Our target today is a tetratricopeptide repeat protein from an unclassified Helicobacter, or possibly one domain of it. The site we will be looking at is mostly helical, with charged side chains lying alongside hydrophobic ones.

Here is the target sequence: MDKHLLASIYDIKGEKEKVVKICRNILDSNPKDKEAEETLRRIATKNIDISELNKDMYNFFIKANSKDELNELERWLIGN

And here is the antibody Fv we started from: VH: EVQLVESGGGLVQPKGSLKLSCAASGFTFSSYEMNWVRQAPGKGLEWVARIDDKSLSYVTYYADSVKDRFTISRDDSQSMLYLQMNNLKTEDTAMYYCVRGLNAYWGQGTSVTVSS VL: DIQMTQSPASLSASVGETVTITCRASGNILYLLAWFQQKQGKSPQLLVYNANNLADGVPSRFSGSGSGTQYSLKINSLQPEDFGSYYCQHVLRAPSTFGGGTKLEIK

Predicted structure:
């Protein structure tokens, strides 16, 4: 699985410690990875109010934990 | 209760070798990155090495001052962290700490003295 | 590699005063900065992680702040038990370097 996609999934699920762990791993291999830097900056400075935007999609995101569910989430993100 | 207990320190001559151990308990050891940090007498803290957890394939990282002389390793089945130190120099004299993750929990340290 | 410059190297203050210790990074560390307290003869203990989150059991008179390359630890209403050394560390990527330390002495 793409590490940037996995970090985004954990970010949506509210698992900040896992997001930091993945982004640090990316930056250890590639110190100039801008997407990992943006992800870390975003989680440090932003509050997300998902309940006002799309409650059904939020619930799917926080419960997605299988390869099939993660692949469906990826297709949804790409298709939108 | 998280516990980290270092051992294996002692007095060693220059160019000698020493292996430090850290026994971990009170948490799921395989889920955490582990670090060695040292402090020379009367000096500040110096990061030495890191080993990632199982989910990141146990990748290792070293400070330039110890690269190619020190090897960090772990045994998740025994909840043990190790530091193999070869070709020791007097500047490696320090208290060596076992540290979990992003430095949230520290052991009491084990003392290494490198002297002729 | 990212270098951490910590100031002041030493500081004297009276009980009840407010003190501030600063760390400057040679590159953006994206809030991935920790503060540690080390009392004489003891292991360091985590005070603050991710720049501004207090570790469990740390009194609310401690606070961390900053962004980018500049970070600070503030101790309000200094207490006798706050005497010791303080270190910052970035944990963005290896090598995860420490600042040079600040020795806090009570007048």
């Amino acid at each position: 699985m793409d590490k940037h996609l996995l970090a985004s999934i954990y970010d949506i699920k509210g698992e900040k410690e896992k997001v930091v762990k993945i982004c640090r791993n990316i930056l250890d291999s590639n110190p100039k990875d801008k997407e990992a830097e943006e992800t870390l900056r975003r989680i440090a400075t932003k509050n997300i109010d998902i309940s006002e935007l799309n409650k059904d999609m939020y619930n799917f995101f926080i419960k997605a934990n299988s390869k099939d569910e993660l692949n469906e989430l990826e297709r949804w993100l790409i298709g939108n | 209760e998280v516990q980290l207990v270092e051992s294996g320190g002692g007095l060693v001559q220059p160019k000698g070798s020493l292996k430090l151990s850290c026994a971990a308990s009170g948490f799921t050891f395989s889920s955490y990155e582990m670090n060695w940090v040292r402090q020379a007498p009367g000096k500040g803290l110096e990061w030495v090495a890191r080993i990632d957890d199982k989910s990141l394939s146990y990748v290792t990282y070293y400070a330039d001052s110890v690269k190619d002389r020190f090897t960090i390793s772990r045994d998740d089945s025994q909840s043990m962290l190790y530091l193999q130190m070869n070709n020791l120099k007097t500047e490696d004299t320090a208290m060596y700490y076992c540290v979990r993750g992003l430095n949230a929990y520290w052991g009491q340290g084990t003392s290494v003295t490198v002297s002729s | 590699d990212i270098q951490m410059t910590q100031s002041p190297a030493s500081l004297s203050a009276s009980v009840g005063e407010t003190v501030t210790i600063t760390c400057r990074a040679s590159g953006n560390i994206l809030y991935l900065l920790a503060w540690f307290q080390q009392k004489q003869g003891k292991s360091p203990q985590l005070l603050v992680y991710n720049a501004n989150n207090l570790a469990d059991g740390v009194p609310s008179r401690f606070s961390g702040s900053g962004s980018g390359t500049q970070y600070s630890l503030k101790i309000n209403s200094l207490q006798p038990e706050d005497f010791g050394s303080y270190y910052c560390q970035h944990v963005l990527r290896a090598p995860s370097t420490f600042g040079g330390g600040t020795k806090l002495e009570i007048k």

Every structure and binding effect I describe was computed, and none was measured. I will mark heavy-chain residues H: and light-chain residues L:, numbered sequentially along each chain rather than by an antibody scheme. Residues without a prefix belong to the target. Each mutant was built on, and compared with, the best design up to that point, which I will call the parent.

In the starting model, the heavy chain made salt bridges to K21, R24 and D28. The light chain lay against V20, L27, L40, A44 and their neighbors.

When we introduced H:R50→I, L:Y31→L and L:S96→G together, what we saw was looser predicted binding. H:R50 in CDR-H2 had formed a salt bridge with D28, though it also sat near the like-charged R24. L:Y31 in CDR-L1 had rested on A44 and T45, while L:S96 only grazed R24. The mutant could not be placed reliably, and we cannot say which mutation was responsible.

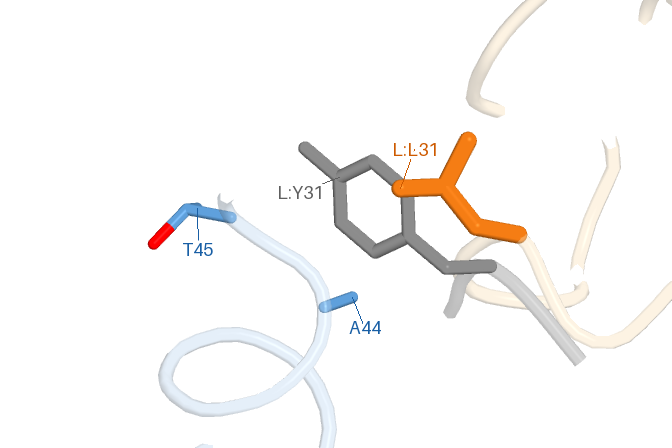
Here is L:Y31→L beside A44 and T45, with the old side chain gray, the new one orange and the target's residues blue, as in all the close-ups. Only one of the repeated predictions is pictured each time, with dashes for its possible hydrogen bonds; the text goes by what most predictions agree on, which may be fewer bonds.

The L:N50→W mutant's affinity was estimated to be close to the parent's. This CDR-L2 asparagine had made no steady contact, whereas the tryptophan reached K16, E17 and V20. The added surface brought no clear gain, for reasons the contacts did not reveal, so the parent stayed.

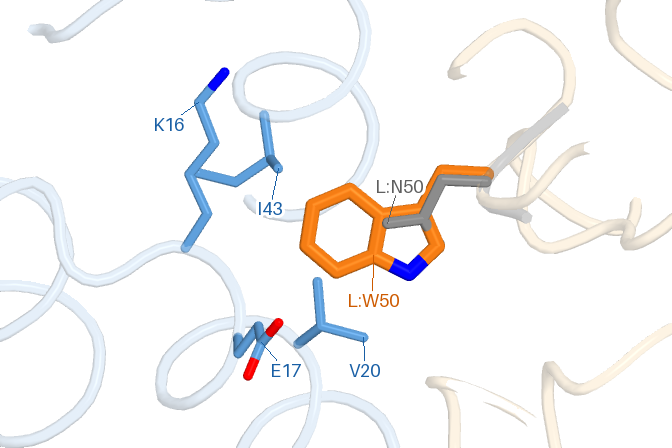
L:N50→W is shown with K16, E17, V20 and I43.

For the L:A94→R mutant, predicted affinity declined. The CDR-L3 alanine had hydrogen-bonded to D28 through its backbone. You might expect an arginine to welcome a nearby aspartate, but no dependable pose emerged. Perhaps the long side chain did not fit where the backbone came so close.

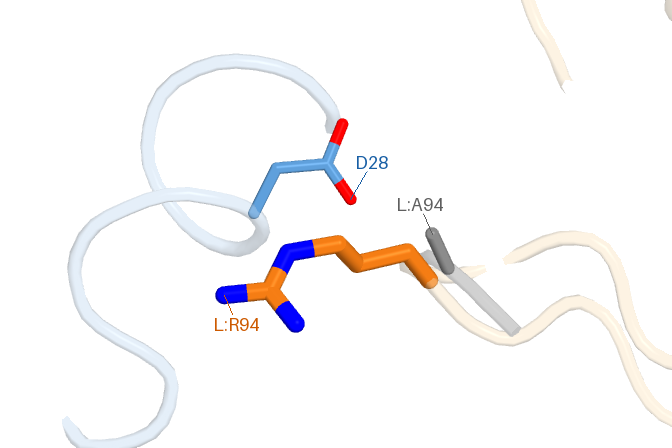
This is L:A94→R next to D28.

Under H:L56→V, computed affinity went down. The leucine in CDR-H2 had packed against K21 and N25, and with valine the placement became uncertain. Valine is also hydrophobic, but it is shorter and may have lacked the reach.

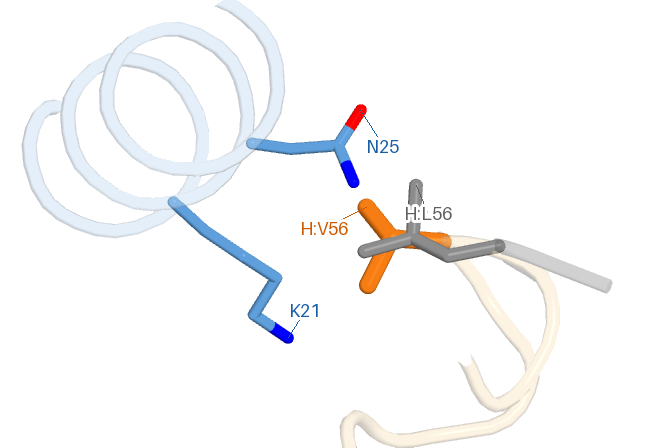
Here we see H:L56→V with K21 and N25.

With H:E33→S, the binder appeared in the model to hold the target less tightly. This CDR-H1 glutamate had formed a salt bridge with R24. Serine has neither its charge nor its length, and the pose became unreliable, which suggests that the pairing helped anchor the antibody.

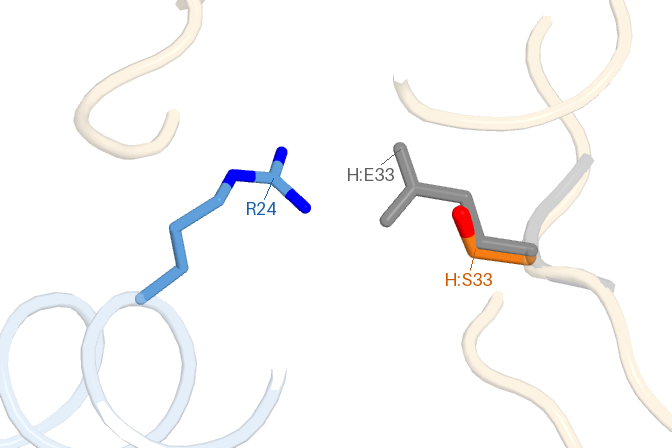
H:E33→S is shown near R24, with the mutant laid onto the parent's pose.

When we combined H:S31→N, H:E33→I and L:Y31→L, we saw much looser predicted binding. H:S31 had only brushed K21, but the other mutations removed the acid facing R24 and the ring lying on A44 and T45. Those losses are the likelier explanation, although there was no trustworthy pose to inspect.

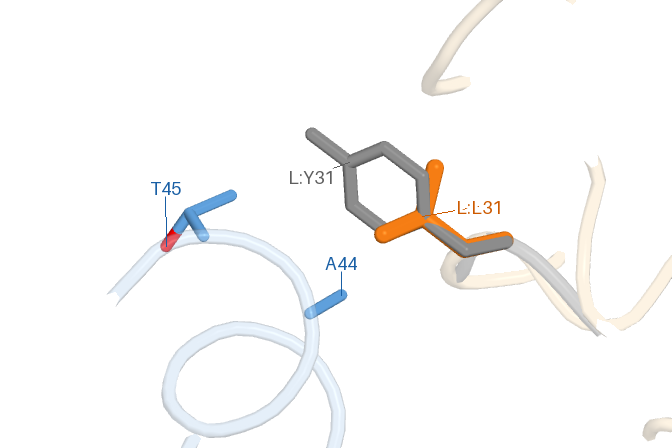
This view has L:Y31→L by A44 and T45, superimposed on the parent's pose.

The affinity of the mutant carrying H:E33→V, H:D53→L and L:Y31→A was estimated to be far below the parent's. Hydrophobic side chains replaced the acids paired with R24 and K21, and the tyrosine over A44 and T45 shrank to a methyl group. The model found no convincing arrangement, and any of these changes could have contributed.

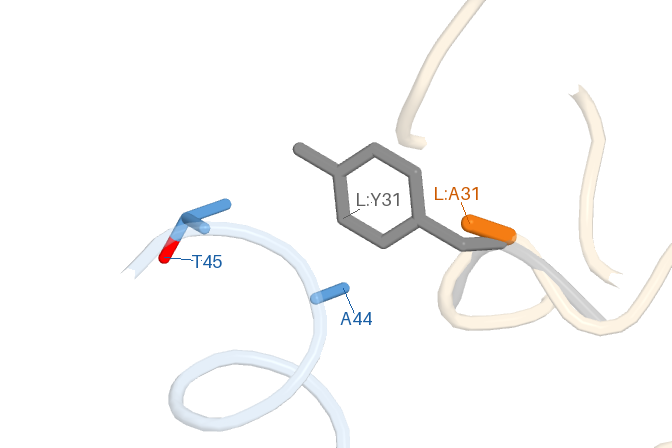
L:Y31→A appears with A44 and T45, again on the parent's pose.

For the mutant with L:L30→R, L:R93→L and L:A94→K, modelled affinity declined. L:L30 had packed against E37 and L40, L:R93 had lain along L27, D28 and P31, and L:A94 had made that backbone bond to D28. Placing positive charges near target acids sounds attractive, yet this combination gave no well-defined complex.

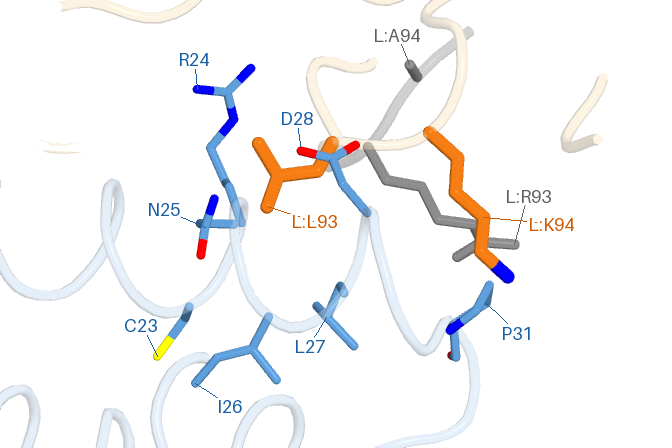
L:R93→L and L:A94→K are laid onto the parent's pose, beside the stretch from C23 to D28 and P31.

Under H:L102→P, predicted affinity went up sharply. The CDR-H3 leucine had packed on R24, which the proline hardly touched, and H:D52 now came near the like-charged D28. Neither change explains a gain. Proline restricts the backbone, so it may have held the loop in a useful shape. This mutant became the parent.

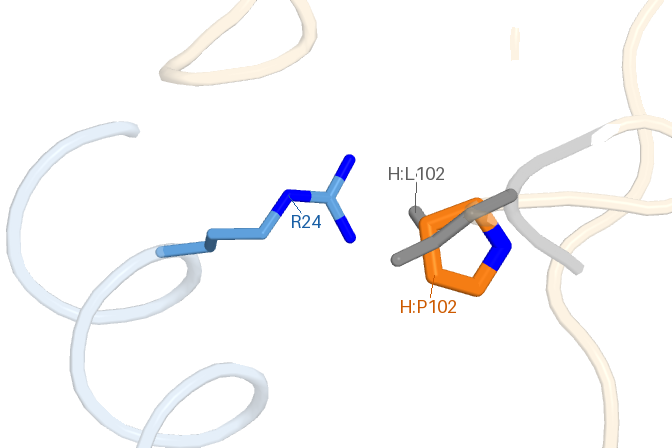
Here is H:L102→P beside R24.

With H:L56→K, L:Y31→Q and L:R93→E, the binder was predicted to hold the target far less tightly. All of these positions had packed against the target, and no credible pose remained. The lysine would have faced K21 and the glutamate D28, so repulsion may have compounded the loss of the tyrosine ring.

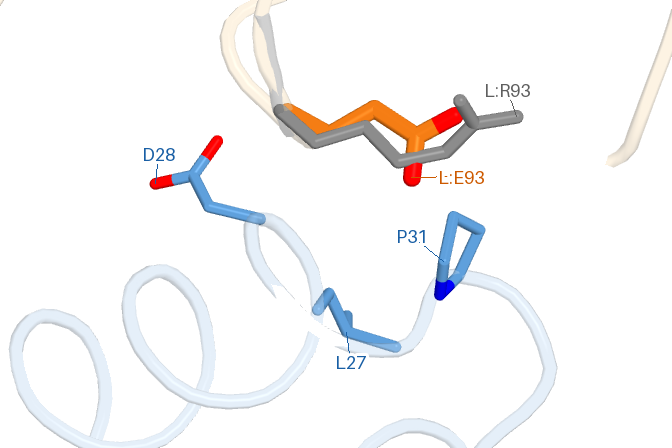
L:R93→E is shown with L27, D28 and P31, overlaid on the parent's pose.

When we introduced H:R50→Y, H:L56→Y and L:N52→S, what we saw was tighter predicted binding. H:Y50 only skimmed K21 and R24, giving up the arginine's salt bridge to D28 but also its like-charge encounter with R24. H:Y56 kept the packing on K21 and N25. In CDR-L2, where L:N52 had made no lasting contact, the serine hydrogen-bonded to the backbone of A44.

The pose shifted as well. H:E33 and H:D52 gained salt bridges to K21, H:P102 met E17, and H:D52 was no longer near D28. The H:S55 bond to K21 and the H:Y61 packing on D28 were lost. Better charge matching may explain the gain, though no single mutation can take the credit. All three were carried forward.

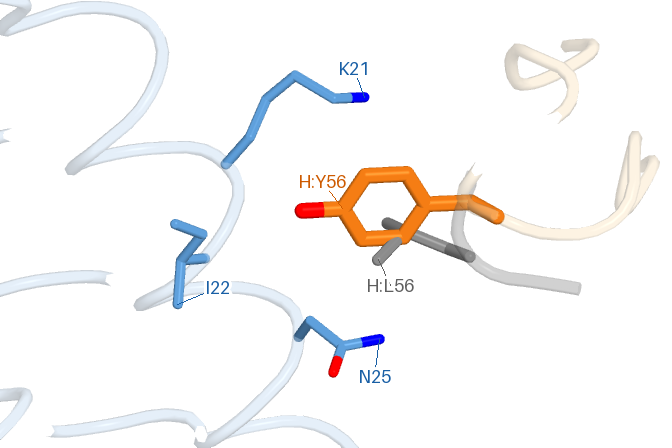
This is H:L56→Y with K21, I22 and N25.

The L:Y31→K mutant's affinity was estimated to be much lower than this new parent's. The tyrosine had now been lying on R41 and A44. Lysine removed the flat ring and would have brought a positive charge close to R41, and either could explain why the pose was no longer dependable.

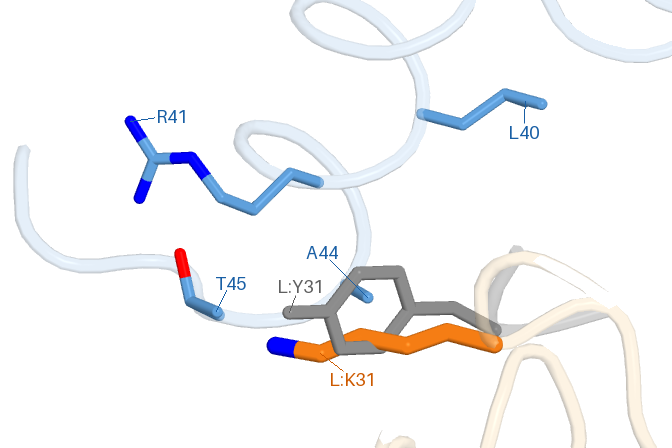
L:Y31→K is laid onto the parent's pose among L40, R41, A44 and T45.

For the L:S52→G mutant, computed affinity held steady. Glycine lost the hydrogen bond to the A44 backbone and barely met A44 and K46. Meanwhile L:Y49 engaged K16, and L:Y31 took over from L:L30 on L40. The serine's bond thus seemed dispensable, or at least replaceable. The parent kept its serine.

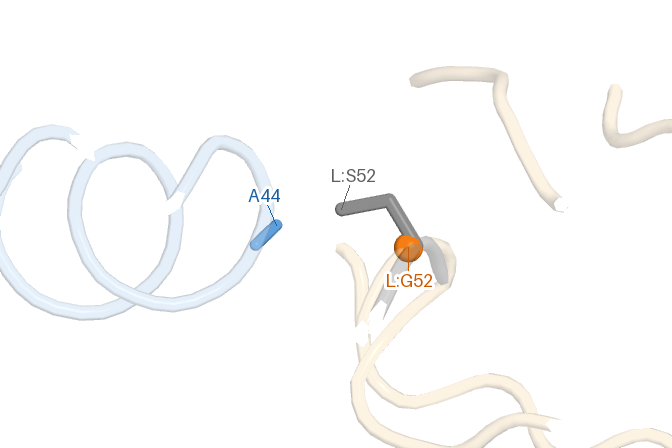
Here is L:S52→G near A44, with the parent laid onto the mutant's pose.

Under L:Y31→F, predicted affinity went down. Phenylalanine still packed on R41 and A44. Elsewhere, H:P102 left E17, H:N103 changed how it bonded to E17, and L:L92 gained a backbone bond to R24. The hydroxyl apparently mattered, but these contacts do not tell us why.

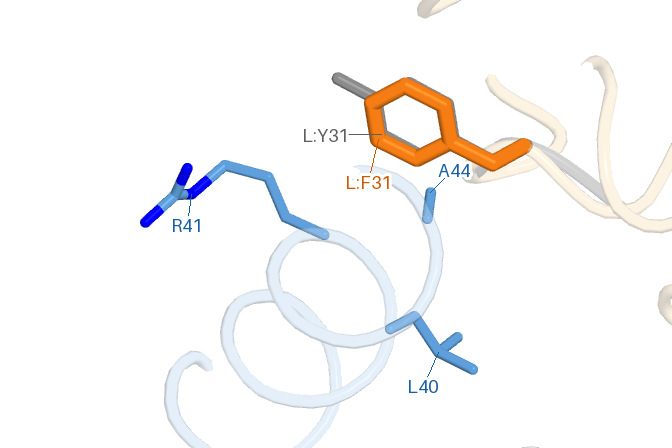
L:Y31→F is shown with L40, R41 and A44, the parent superimposed on the mutant's pose.

With H:Y56→Q, the modelled binder appeared to hold the target much less tightly. Where the tyrosine had covered K21 and N25, glutamine scarcely reached N25, and L:L30 also came off L40. A flexible polar side chain was probably a poor substitute for a broad surface against the hydrocarbon part of K21.

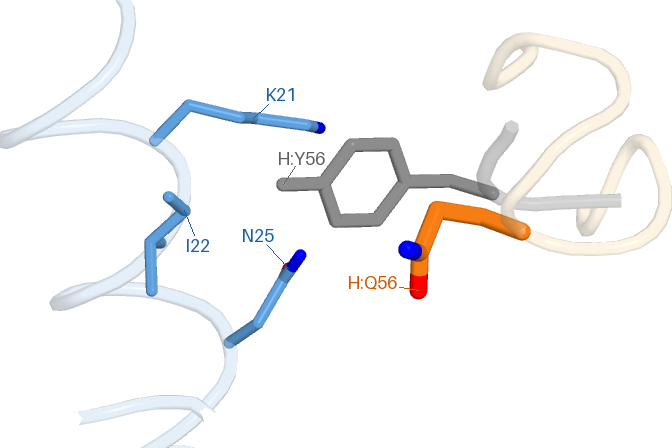
This view shows H:Y56→Q with K21, I22 and N25.

When we introduced H:Y56→L, H:N103→H and L:N53→D, we saw looser predicted binding. Leucine still packed on K21 and N25. The CDR-H3 histidine hydrogen-bonded to E17 but lacked the asparagine's packing there, and L:D53 lost the faint contacts with K16, I43, A44 and K46. The pose slid back toward the earlier arrangement: H:E33 and H:D52 lost their bridges to K21, and H:D52 approached D28 again. That suggests the shifted pose had been valuable, without telling us which mutation undid it.

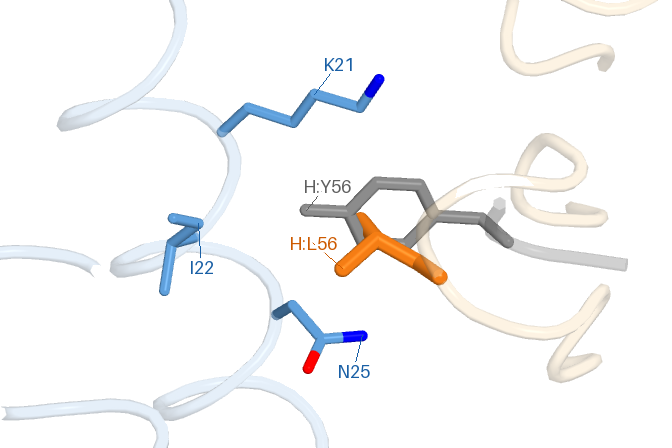
Here is H:Y56→L against K21, I22 and N25.

On this parent, the L:N50→W mutant's affinity was estimated to be higher. The asparagine had only grazed V20, I43 and A44, whereas tryptophan packed on all of them as well as K16 and E17. H:Y50 gained a hydrogen bond to K21, L:N53 gained one to the A44 backbone, and L:Y31 reached T45, while H:P102 and H:N103 let go of E17.

You will remember that this same mutation had made little difference earlier. The shifted pose probably let the large ring settle onto I43 and A44 too. This mutant became the parent.

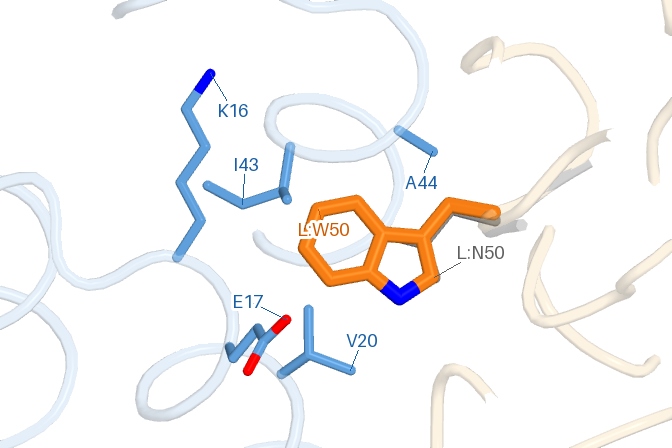
L:N50→W is shown with K16, E17, V20, I43 and A44, the parent laid onto the mutant's pose.

For the H:S31→D mutant, predicted affinity held steady. Neither serine nor aspartate made a stable contact from this CDR-H1 position, so the added charge presumably had no partner. The parent was retained.

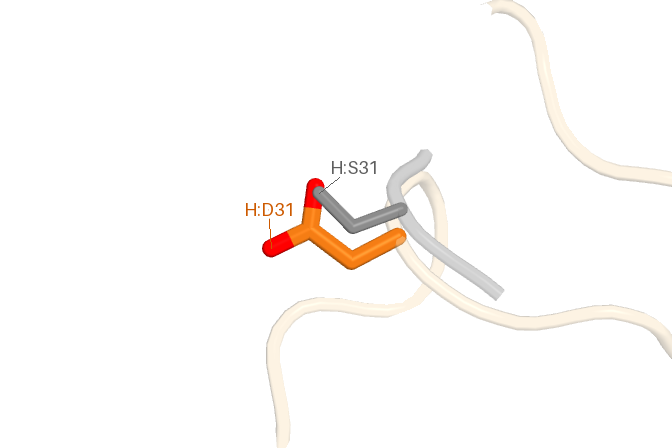
This is H:S31→D, with no target residue close enough to draw.

The best design therefore carried H:R50→Y, H:L56→Y, H:L102→P, L:N50→W and L:N52→S. It was predicted to bind far better than the starting antibody, with a confidently modelled interface.

Here is its sequence: VH: EVQLVESGGGLVQPKGSLKLSCAASGFTFSSYEMNWVRQAPGKGLEWVAYIDDKSYSYVTYYADSVKDRFTISRDDSQSMLYLQMNNLKTEDTAMYYCVRGPNAYWGQGTSVTVSS VL: DIQMTQSPASLSASVGETVTITCRASGNILYLLAWFQQKQGKSPQLLVYWASNLADGVPSRFSGSGSGTQYSLKINSLQPEDFGSYYCQHVLRAPSTFGGGTKLEIK

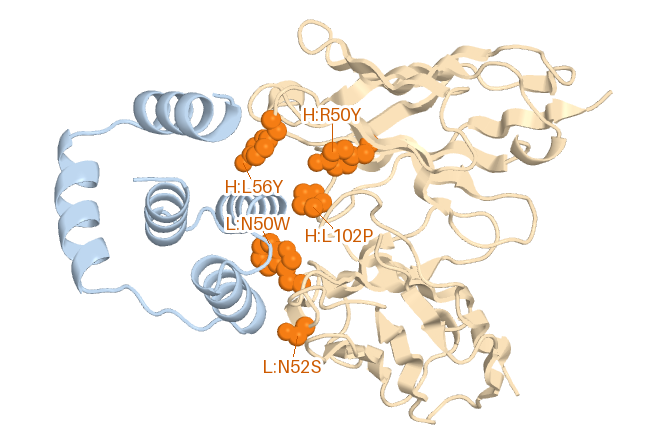
In the whole final complex, the target is pale blue, the binder is pale orange, and side chains that differ from the start are orange spheres.

So what does this target want from a binder? Facing K21 and R24, the predictions favor acids, with H:E33 bridging both and H:D52 joining it on K21. They favor a large packing side chain at H:56, ideally tyrosine, over K21 and N25. They also favor proline at H:102, perhaps for loop shape. H:Y50 bonded to K21, although its contribution was never isolated.

On the light chain, the predictions favor tyrosine at L:31, hydroxyl included, against R41, A44 and T45. They favor tryptophan at L:50, provided the pose lets it span V20, I43 and A44. The leucines at L:30 and L:32 covered L40, and the CDR-L3 backbone at L:91 and L:92 bonded to R24. Changes at L:52 and H:31 made little difference when tried alone.

The predictions argue against removing the acid at H:33, putting a short or flexible polar side chain at H:56, replacing the tyrosine at L:31, or placing a long basic residue at L:94. Above all, they favor matched charges around K21 and R24, together with aromatic rings positioned to lie across the target's helices.